Sequence changes in a minibinder designed against a bacterial acetyltransferase

The target is an acetyltransferase from Pseudomonadota, a ribosomal protein N-acetylase, and the chain used here may represent one domain of it.

Target sequence: MIPILETERLILRGHREDDFEALHEVWTQPVVYQYISGQPSTRERSWGRLLQYIGMWHAIGYGFWALEEKASGRYIGDVGFANFNREIEPPFGDTPEMGWVLSEAIHGKGYGNEALGKMLEWGAGFFKADSARCIISPENIASRRIAEKNGFRKIAETTYTGEPVWLHERLFER

Starting sequence of the 66-residue binder: GREELLEAYREIIERFLEENPGGFAEAFKWLEEERDKLTPEERLELKNLIRAARREYEGDPYPPFF

Modelled complex:
């Protein structure tokens, strides 16, 4: 069963097939794709992403949530924990990776901090691992600030697939 | 100005990749060494140029960074 998390303004729930159009719309926003691929997502890639978001929960017991704004009922991003089996140094081992993608429409409302706080609280109760990590492009200043505000600290400047990336880590509060 | 500087960087990267097929890691490394000469926005544009070339050469590979 996929847990449902709730904050003052947000619902974090499992993805459904009918989230497709909203998920795709988010992944065609420049503020989303410019730090990742540099091009808007195709429908085929968005469909694969949706299936991955649904399937990971069933395969390994954790994954990404659909982020829903309570006031509007709208899909406004995706956030969660993952195991992408990255070939990266230092290796993740059993440490979960944390990620977040937020629609431009809700930037500046504090939703990133609100979602990440709730996710970290849940993760502290769920994972045996002592910490979570995230990988951030050095140019993505907004994501770096969100990570740092939520207690992540840079632990390495490394490479992934030949690209420089910054690896951040945060101990779970238990 | 800044646009002429950015175009010079594009040409260097494109020429390097023409002369060194598959040399994407080296292109990213060189761009990182130049990072103090470029704004974050300029660096991102140039990184996406390399990513686009890699995508054509290798295909789309993997989960996004966050």
């Amino acid at each position: 069963m996929i847990p449902i998390l709730e904050t003052e303004r947000l619902i974090l729930r499992g993805h459904r097939e009918d989230d497709f159009e909203a998920l795709h719309e988010v992944w065609t926003q420049p503020v989303v794709y410019q730090y990742i691929s540099g091009q808007p997502s195709t429908r085929e890639r968005s469909w694969g992403r949706l299936l991955q978001y649904i399937g990971m929960w069933h395969a390994i017991g954790y994954g990404f949530w659909a982020l829903e704004e309570k006031a509007s009922g709208r899909y406004i991003g995706d956030v969660g924990f993952a195991n992408f089996n990255r070939e990266i140094e230092p290796p993740f081992g059993d440490t979960p990776e944390m990620g977040w993608v937020l629609s431009e429409a809700i930037h500046g409302k504090g939703y990133g901090n609100e979602a990440l706080g709730k996710m970290l609280e849940w993760g502290a109760g769920f994972f045996k691992a002592d910490s979570a990590r995230c990988i951030i492009s050095p140019e993505n200043i907004a994501s770096r600030r969100i990570a740092e505000k939520n207690g992540f600290r840079k632990i390495a400047e490394t490479t992934y697939t030949g690209e420089p990336v910054w690896l951040h880590e945060r101990l779970f509060e238990r | 100005g800044r646009e002429e500087l950015l175009e010079a960087y594009r040409e260097i990267i494109e020429r390097f990749l023409e002369e060194n097929p598959g040399g994407f890691a080296e292109a990213f490394k060189w761009l990182e060494e130049e990072r103090d000469k470029l704004t974050p926005e300029e660096r991102l544009e140039l990184k996406n140029l390399i990513r686009a070339a890699r995508r054509e050469y290798e295909g789309d590979p993997y989960p996004p960074f966050f």

The target site spans helices, strands and loops. It includes the stretches from Q34 to Q39, I135 to I141 and Y160 to W166, along with F84, R86 and a strand bearing G99 and V101. The starting design has no reliably predicted position on the target. All structures and outcomes below come from computational predictions assessed at the interface, and none is measured.

1. The first variant, E32A/R55P, changes the binder's second and third helices, whose starting contacts are unknown. When it is introduced, predicted binding is weakened, and the starting design remains the running best. The binder's placement is still uncertain, though proline may disturb the third helix.

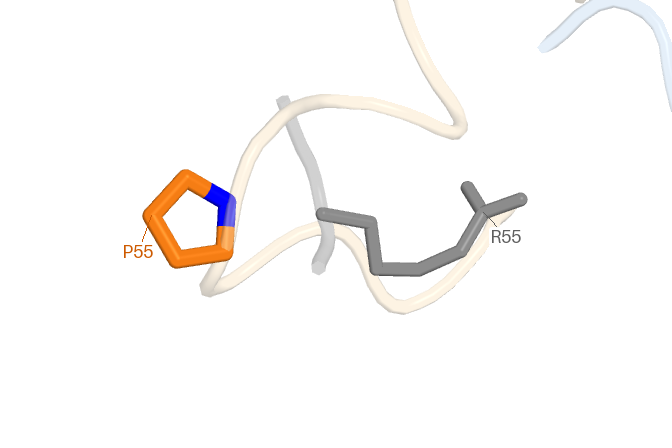
R55P is shown with the old binder laid onto the new pose, old side chain gray and new orange; target residues, blue in close-ups, are too distant to draw. Here and below, any dashes link polar atoms that lie close in one sampled model; the text follows the consensus of the predictions, so the two can differ.

2. R55E/F65H/F66T reverses a charge in the third helix and makes the binder's tail more polar. The model says it weakens the interface. No dependable contacts emerge to explain why.

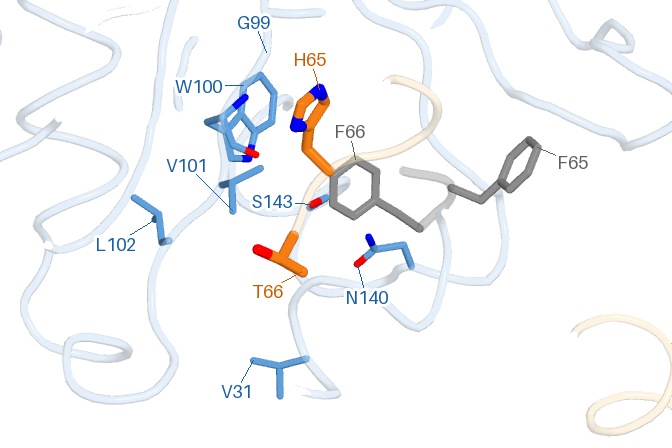
F66T and F65H are shown near target V31, W100, V101 and N140, with the old binder laid onto the new pose.

3. The R43N/R54S/Y62N variant replaces two helical arginines and a tail tyrosine with smaller polar residues. It is predicted to be a weaker binder than the running best. Its placement also remains unresolved, leaving the cause open.

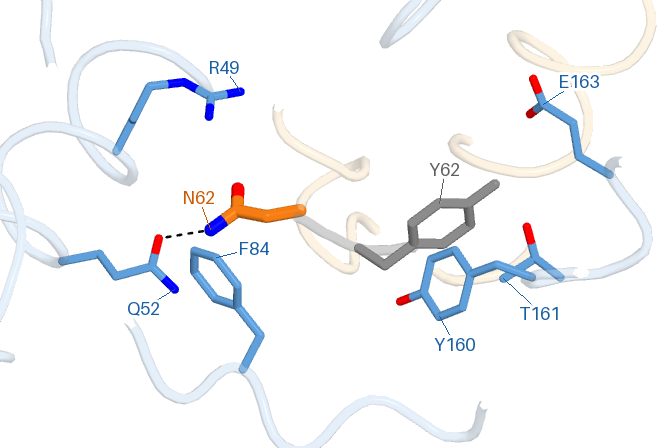
Y62N is shown with target R49, Q52, F84 and Y160.

4. E32F/F65P puts an aromatic ring on the second helix and removes one from the tail. Scoring suggests essentially unchanged binding, and the changes are not kept. The binder can now be placed, however: F32 rests against target P138 and P164, while P65 only grazes target I36 and R86.

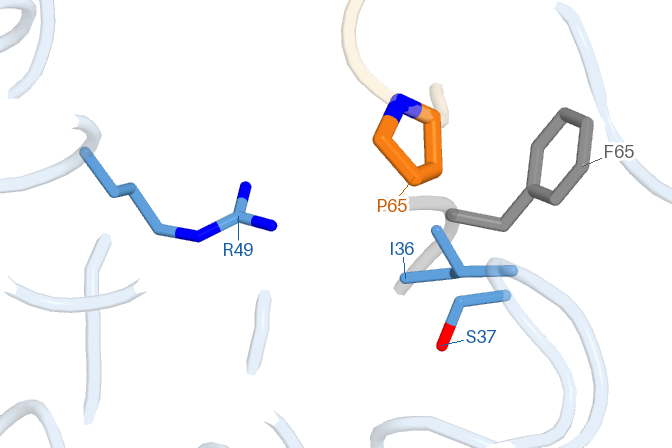
F65P is shown near target I36, S37 and R49, with the old binder laid onto the new pose.

5. When F28I/R43V/F66P is introduced into the running best, still the starting design, predicted binding is weakened. Neither structure offers trustworthy contacts, so the loss cannot be traced to a particular change.

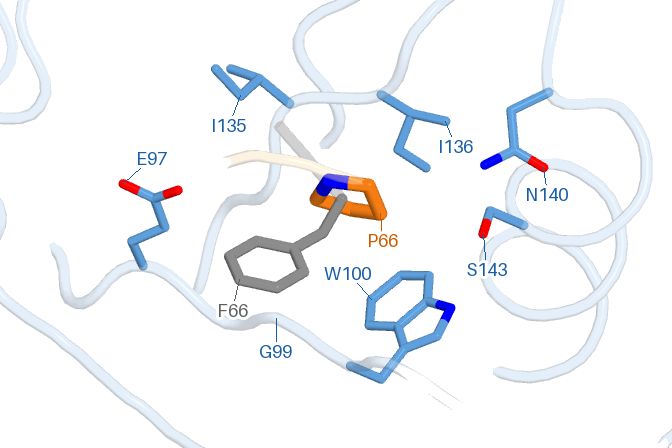
F66P is shown with target E97, G99, I135 and N140.

6. L44V/D60E/F66Y makes conservative changes in the third helix and tail. The model says it strengthens the interface, and it becomes the running best. V44 now lies against target Q34, Y35 and E139, and E60 against target R45. Y66 nestles among target W27, G99 and V101, its backbone hydrogen bonding to target N140 and the I135 backbone. This plausibly anchors the tail, although no change is tested alone.

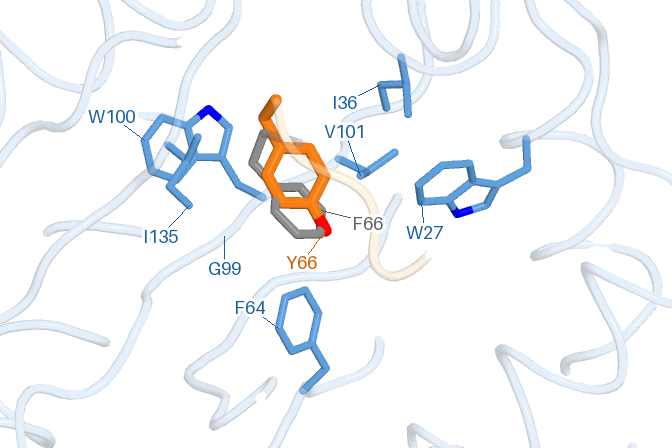
F66Y is shown with target W27, G99, V101 and I135.

7. The R43A/P63I/F65A variant alters a salt bridge to target E139, a proline contacting target F84 and R86, and a ring set among target I135, S137, Y160, E163 and V165. It is predicted to be the weaker binder. I63 still meets target F84, but A43 scarcely reaches target E139 and A65 retains only target I135. Binder R51 also loses its hydrogen bonds to the target backbone. The alanines probably leave too much surface uncovered.

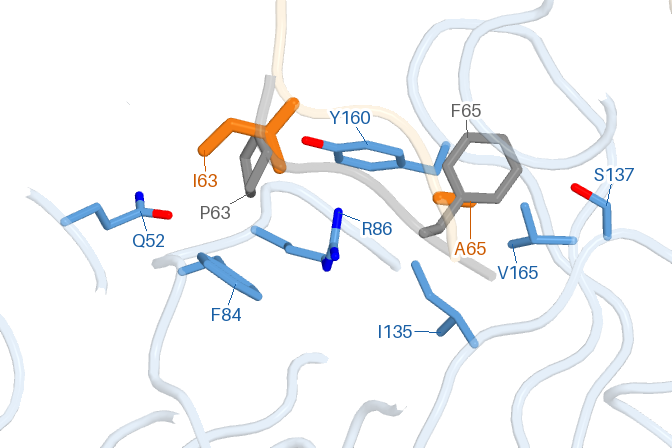
F65A and P63I are shown with target F84, R86, I135, Y160 and V165.

8. E32Y/P64F replaces a glutamate touching target P164, close to the like-charged E139 and E157, and a proline contacting target W27, I36 and R86. Scoring suggests little change in binding, so the running best stands. Y32 lies against target P138 and P164 and hydrogen bonds to target E157 and W166. Binder F64 meets target I36 and S37 but lacks the backbone hydrogen bond to target R86. A gain and a loss may cancel.

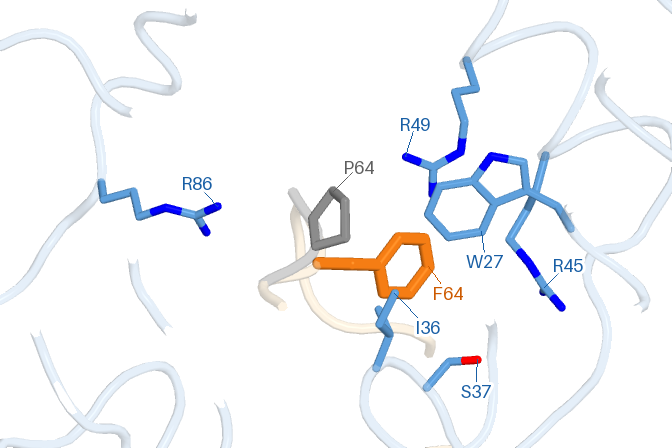
P64F is shown with target W27, I36, S37 and R86.

9. E32Y/V44L/F65I alters the same glutamate, the valine beside target Q34, Y35 and E139, and the ring beside target Y160 and V165. When these changes are introduced, predicted binding is improved, and all are carried forward. Y32 repeats its contacts from variant 8, L44 loses target E139, and I65 keeps the ring's partners while adding target I136. Binder K47 gains a salt bridge to target E163. Relief of charge repulsion and a good aliphatic fit at position 65 may both contribute.

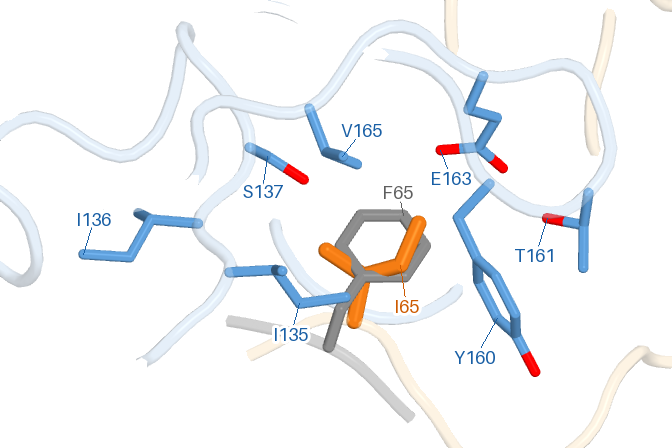
F65I is shown with target I135, I136, S137, Y160 and V165.

10. P63G/P64F/I65P alters the tail where its prolines contact target F84 and R86 and I65 lies among the target strands. The model says it greatly weakens the interface. G63 has no lasting partner, binder F64 meets target Q52 and F84, and P65 shifts to target W27, F84 and R86. The tail appears to slip out of register, vacating the isoleucine's site.

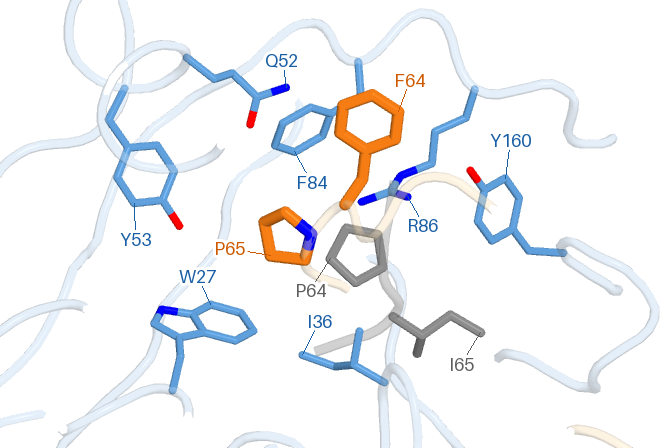
I65P and P64F are shown near target W27, Q52, F84 and R86, with the old binder laid onto the new pose.

11. The F28I/L44K/R51E variant changes F28, beside target G162 and E163, and L44, beside target Q34 and Y35. It also replaces R51, which hydrogen bonds to the target backbone at Y35 and I36 and pairs with target E163. It is predicted to be a far weaker binder and cannot be reliably placed. Glutamate cannot donate arginine's hydrogen bonds and may repel target E163, though the other changes could also matter.

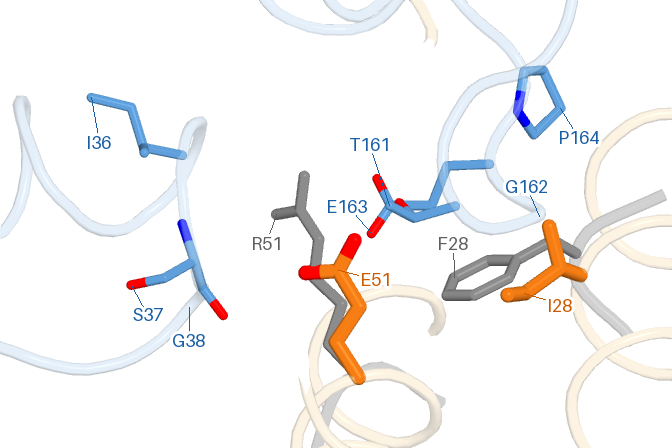
R51E and F28I are shown near target I36, S37, G162 and E163, with the variant laid onto the earlier design's pose.

12. Y32K/N48H/P63E replaces the tyrosine bonded to target E157 and W166, an asparagine bonded to the target Q34 backbone, and the proline against target F84 and R86. Scoring suggests much poorer binding. No clear binding geometry survives, perhaps because separate parts of the interface are disturbed at once.

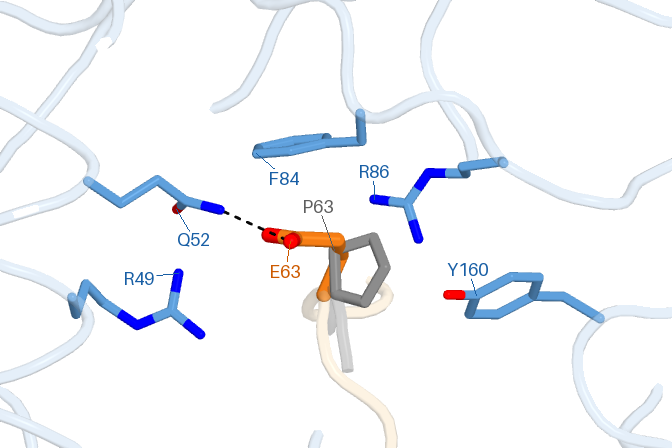
P63E is shown with target R49, Q52, F84, R86 and Y160.

13. F28V/R55N/E60R alters the ring against target G162 and E163, an arginine hydrogen bonded to target Q39 and the S37 backbone, and the glutamate beside target R45. When it is introduced, predicted binding is sharply weakened and the placement becomes uncertain. The shorter side chains may fail to reach their partners, and R60 may repel target R45.

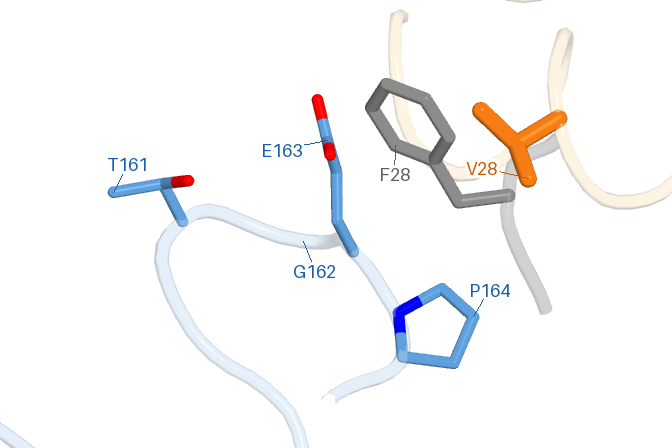
F28V is shown with target T161, G162, E163 and P164.

14. E56A/P64F changes a glutamate with no consistent target contact and the proline whose backbone bonds to target R86. The model says it weakens the interface. A56 remains unengaged, while binder F64 touches target I36 without the R86 bond, and I65 loses target I135 and I136. The tail change is the likelier cause, although an indirect effect of E56A cannot be excluded.

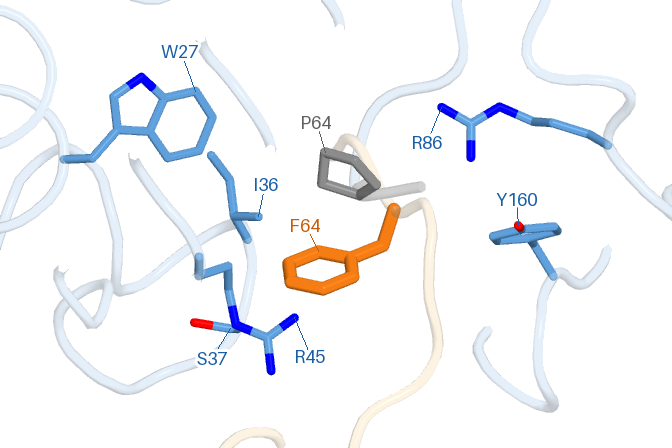
P64F is shown with target I36, S37, R86 and Y160.

15. The A25H/N48H/R54V variant replaces an alanine that brushes target G162, the asparagine at target Q34 and G38, and an arginine that hydrogen bonds to target T161 and pairs with target E163. It is predicted to be much the weaker binder, with no dependable placement. Lost polar contacts and crowding by the histidines are both possible reasons.

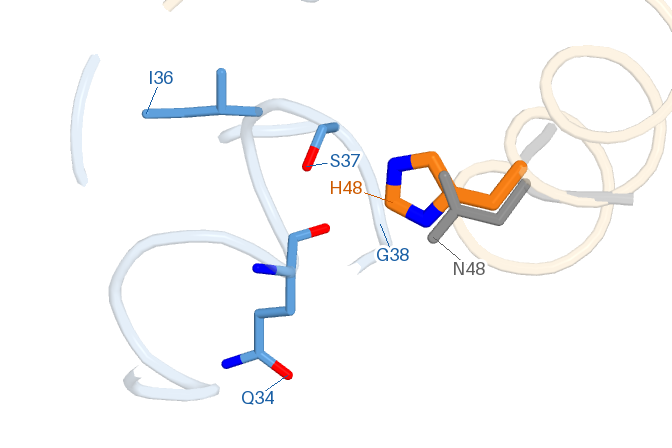
N48H is shown with target Q34, I36, S37 and G38.

16. L44V/P63G shortens the leucine against target Q34 and Y35 and removes the proline ring against target F84 and R86. Scoring suggests better binding, and this becomes the running best. V44 regains target E139, and the G63 backbone hydrogen bonds to target R86 and Y160. Binder F28 and K47 add contacts with target P164 and S137, respectively. Glycine may let the tail settle when P64 and I65 are retained, unlike in variant 10, but its share of the gain is not isolated.

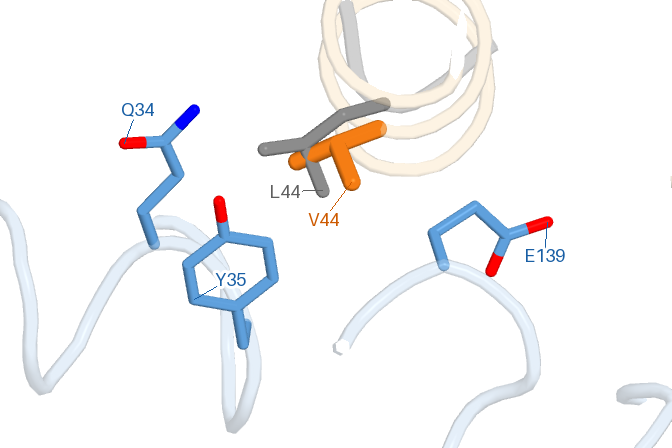
L44V is shown with target Q34, Y35 and E139.

17. R55F/P64F replaces the arginine bonded to target S37 and Q39 and the proline now contacting target F84 and R86. When it is introduced, predicted binding is greatly weakened. F55 only skims target R45, whereas binder F64 keeps the proline's partners and adds target W27 and I36. The lost arginine hydrogen bonds, together with disturbed contacts at binder F28 and K47, probably outweigh the extra packing.

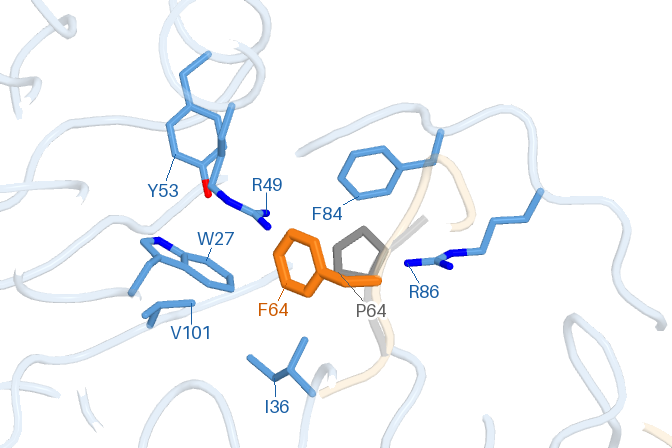
P64F is shown with target W27, I36, F84 and R86.

18. G1S/P64F/I65P changes the unengaged first residue, the same proline, and the isoleucine against target S137, Y160, E163 and V165. The model says it severely weakens the interface. S1 finds no stable partner, binder F64 moves to target I36 and S37 while keeping the R86 bond, and P65 reaches only target I135 and V165. Binder R43 loses its salt bridge. Moving the proline along by one position may distort the tail.

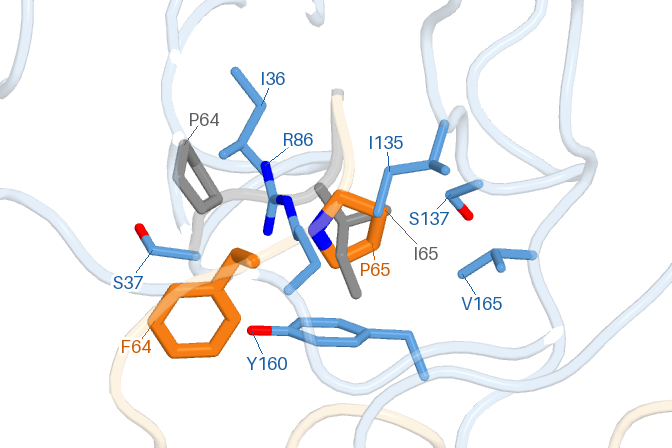
I65P and P64F are shown with target I36, R86, I135, Y160 and V165.

19. The R55F/Y62D/I65P variant changes the same arginine and isoleucine, plus a tyrosine that hydrogen bonds to target Q52 and leans on target F84. It is predicted to be a far weaker binder. F55 makes no persistent contact, D62 pairs with target R45, and P65 meets target I36 and I135. Binder Y32 loses its hydrogen bonds to target E157 and W166, suggesting a wider shift that the new salt bridge cannot offset.

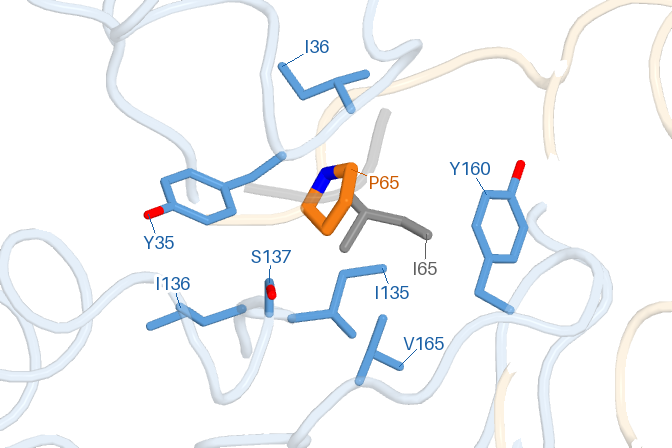
I65P is shown with target I36, I135, S137, Y160 and V165.

The best design overall is variant 16, which carries E32Y/L44V/D60E/P63G/F65I/F66Y relative to the start. It is predicted to bind far better than the starting design, and its interface is confidently modelled.

Final sequence: GREELLEAYREIIERFLEENPGGFAEAFKWLYEERDKLTPEERVELKNLIRAARREYEGEPYGPIY

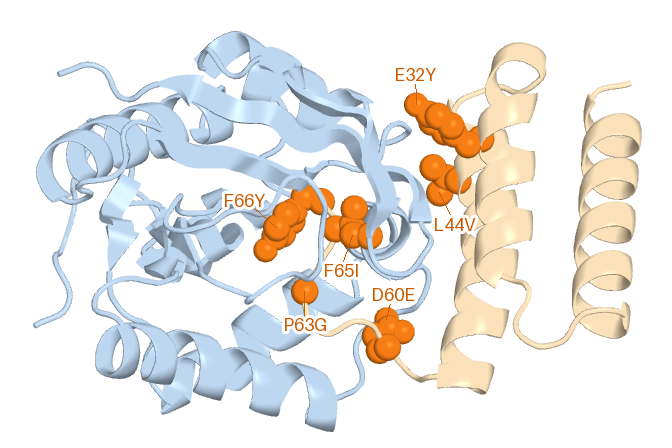
The final complex is shown with the target pale blue, the binder pale orange and the side chains that differ from the start as orange spheres.

Against this target, the predictions favor a closely fitted tail supported by two helices, although the grouped changes make each position's role an inference. In the tail, Y62 offers a ring to target F84 and a hydrogen bond to target Q52, while a flexible G63 and a rigid P64 present their backbone to target R86. Position 65 suits a substantial hydrophobic side chain such as isoleucine, against target Y160 and V165. Position 66 suits tyrosine, lying beside target V101 with its backbone paired to target I135.

On the second helix, the predictions favor aromatic residues at 28 and 32 around target P164, with Y32 also bonding to target E157 and W166. On the third, they favor positive side chains at 43, 47, 51 and 54 facing target E139 and E163, and a modest aliphatic residue at 44. Hydrogen bond donors at 48, 51 and 55 complement the target backbone from Q34 to S37.

The changes to avoid are those that accompany poorer predictions: removing the third helix's arginines, placing histidine at 48, shrinking F28, or putting alanine or proline at 65 once the tail is seated. An acidic residue at 32 appears ill matched to its acidic neighbors on the target, and no variant with phenylalanine at 64 improves predicted binding, even when the ring adds contacts.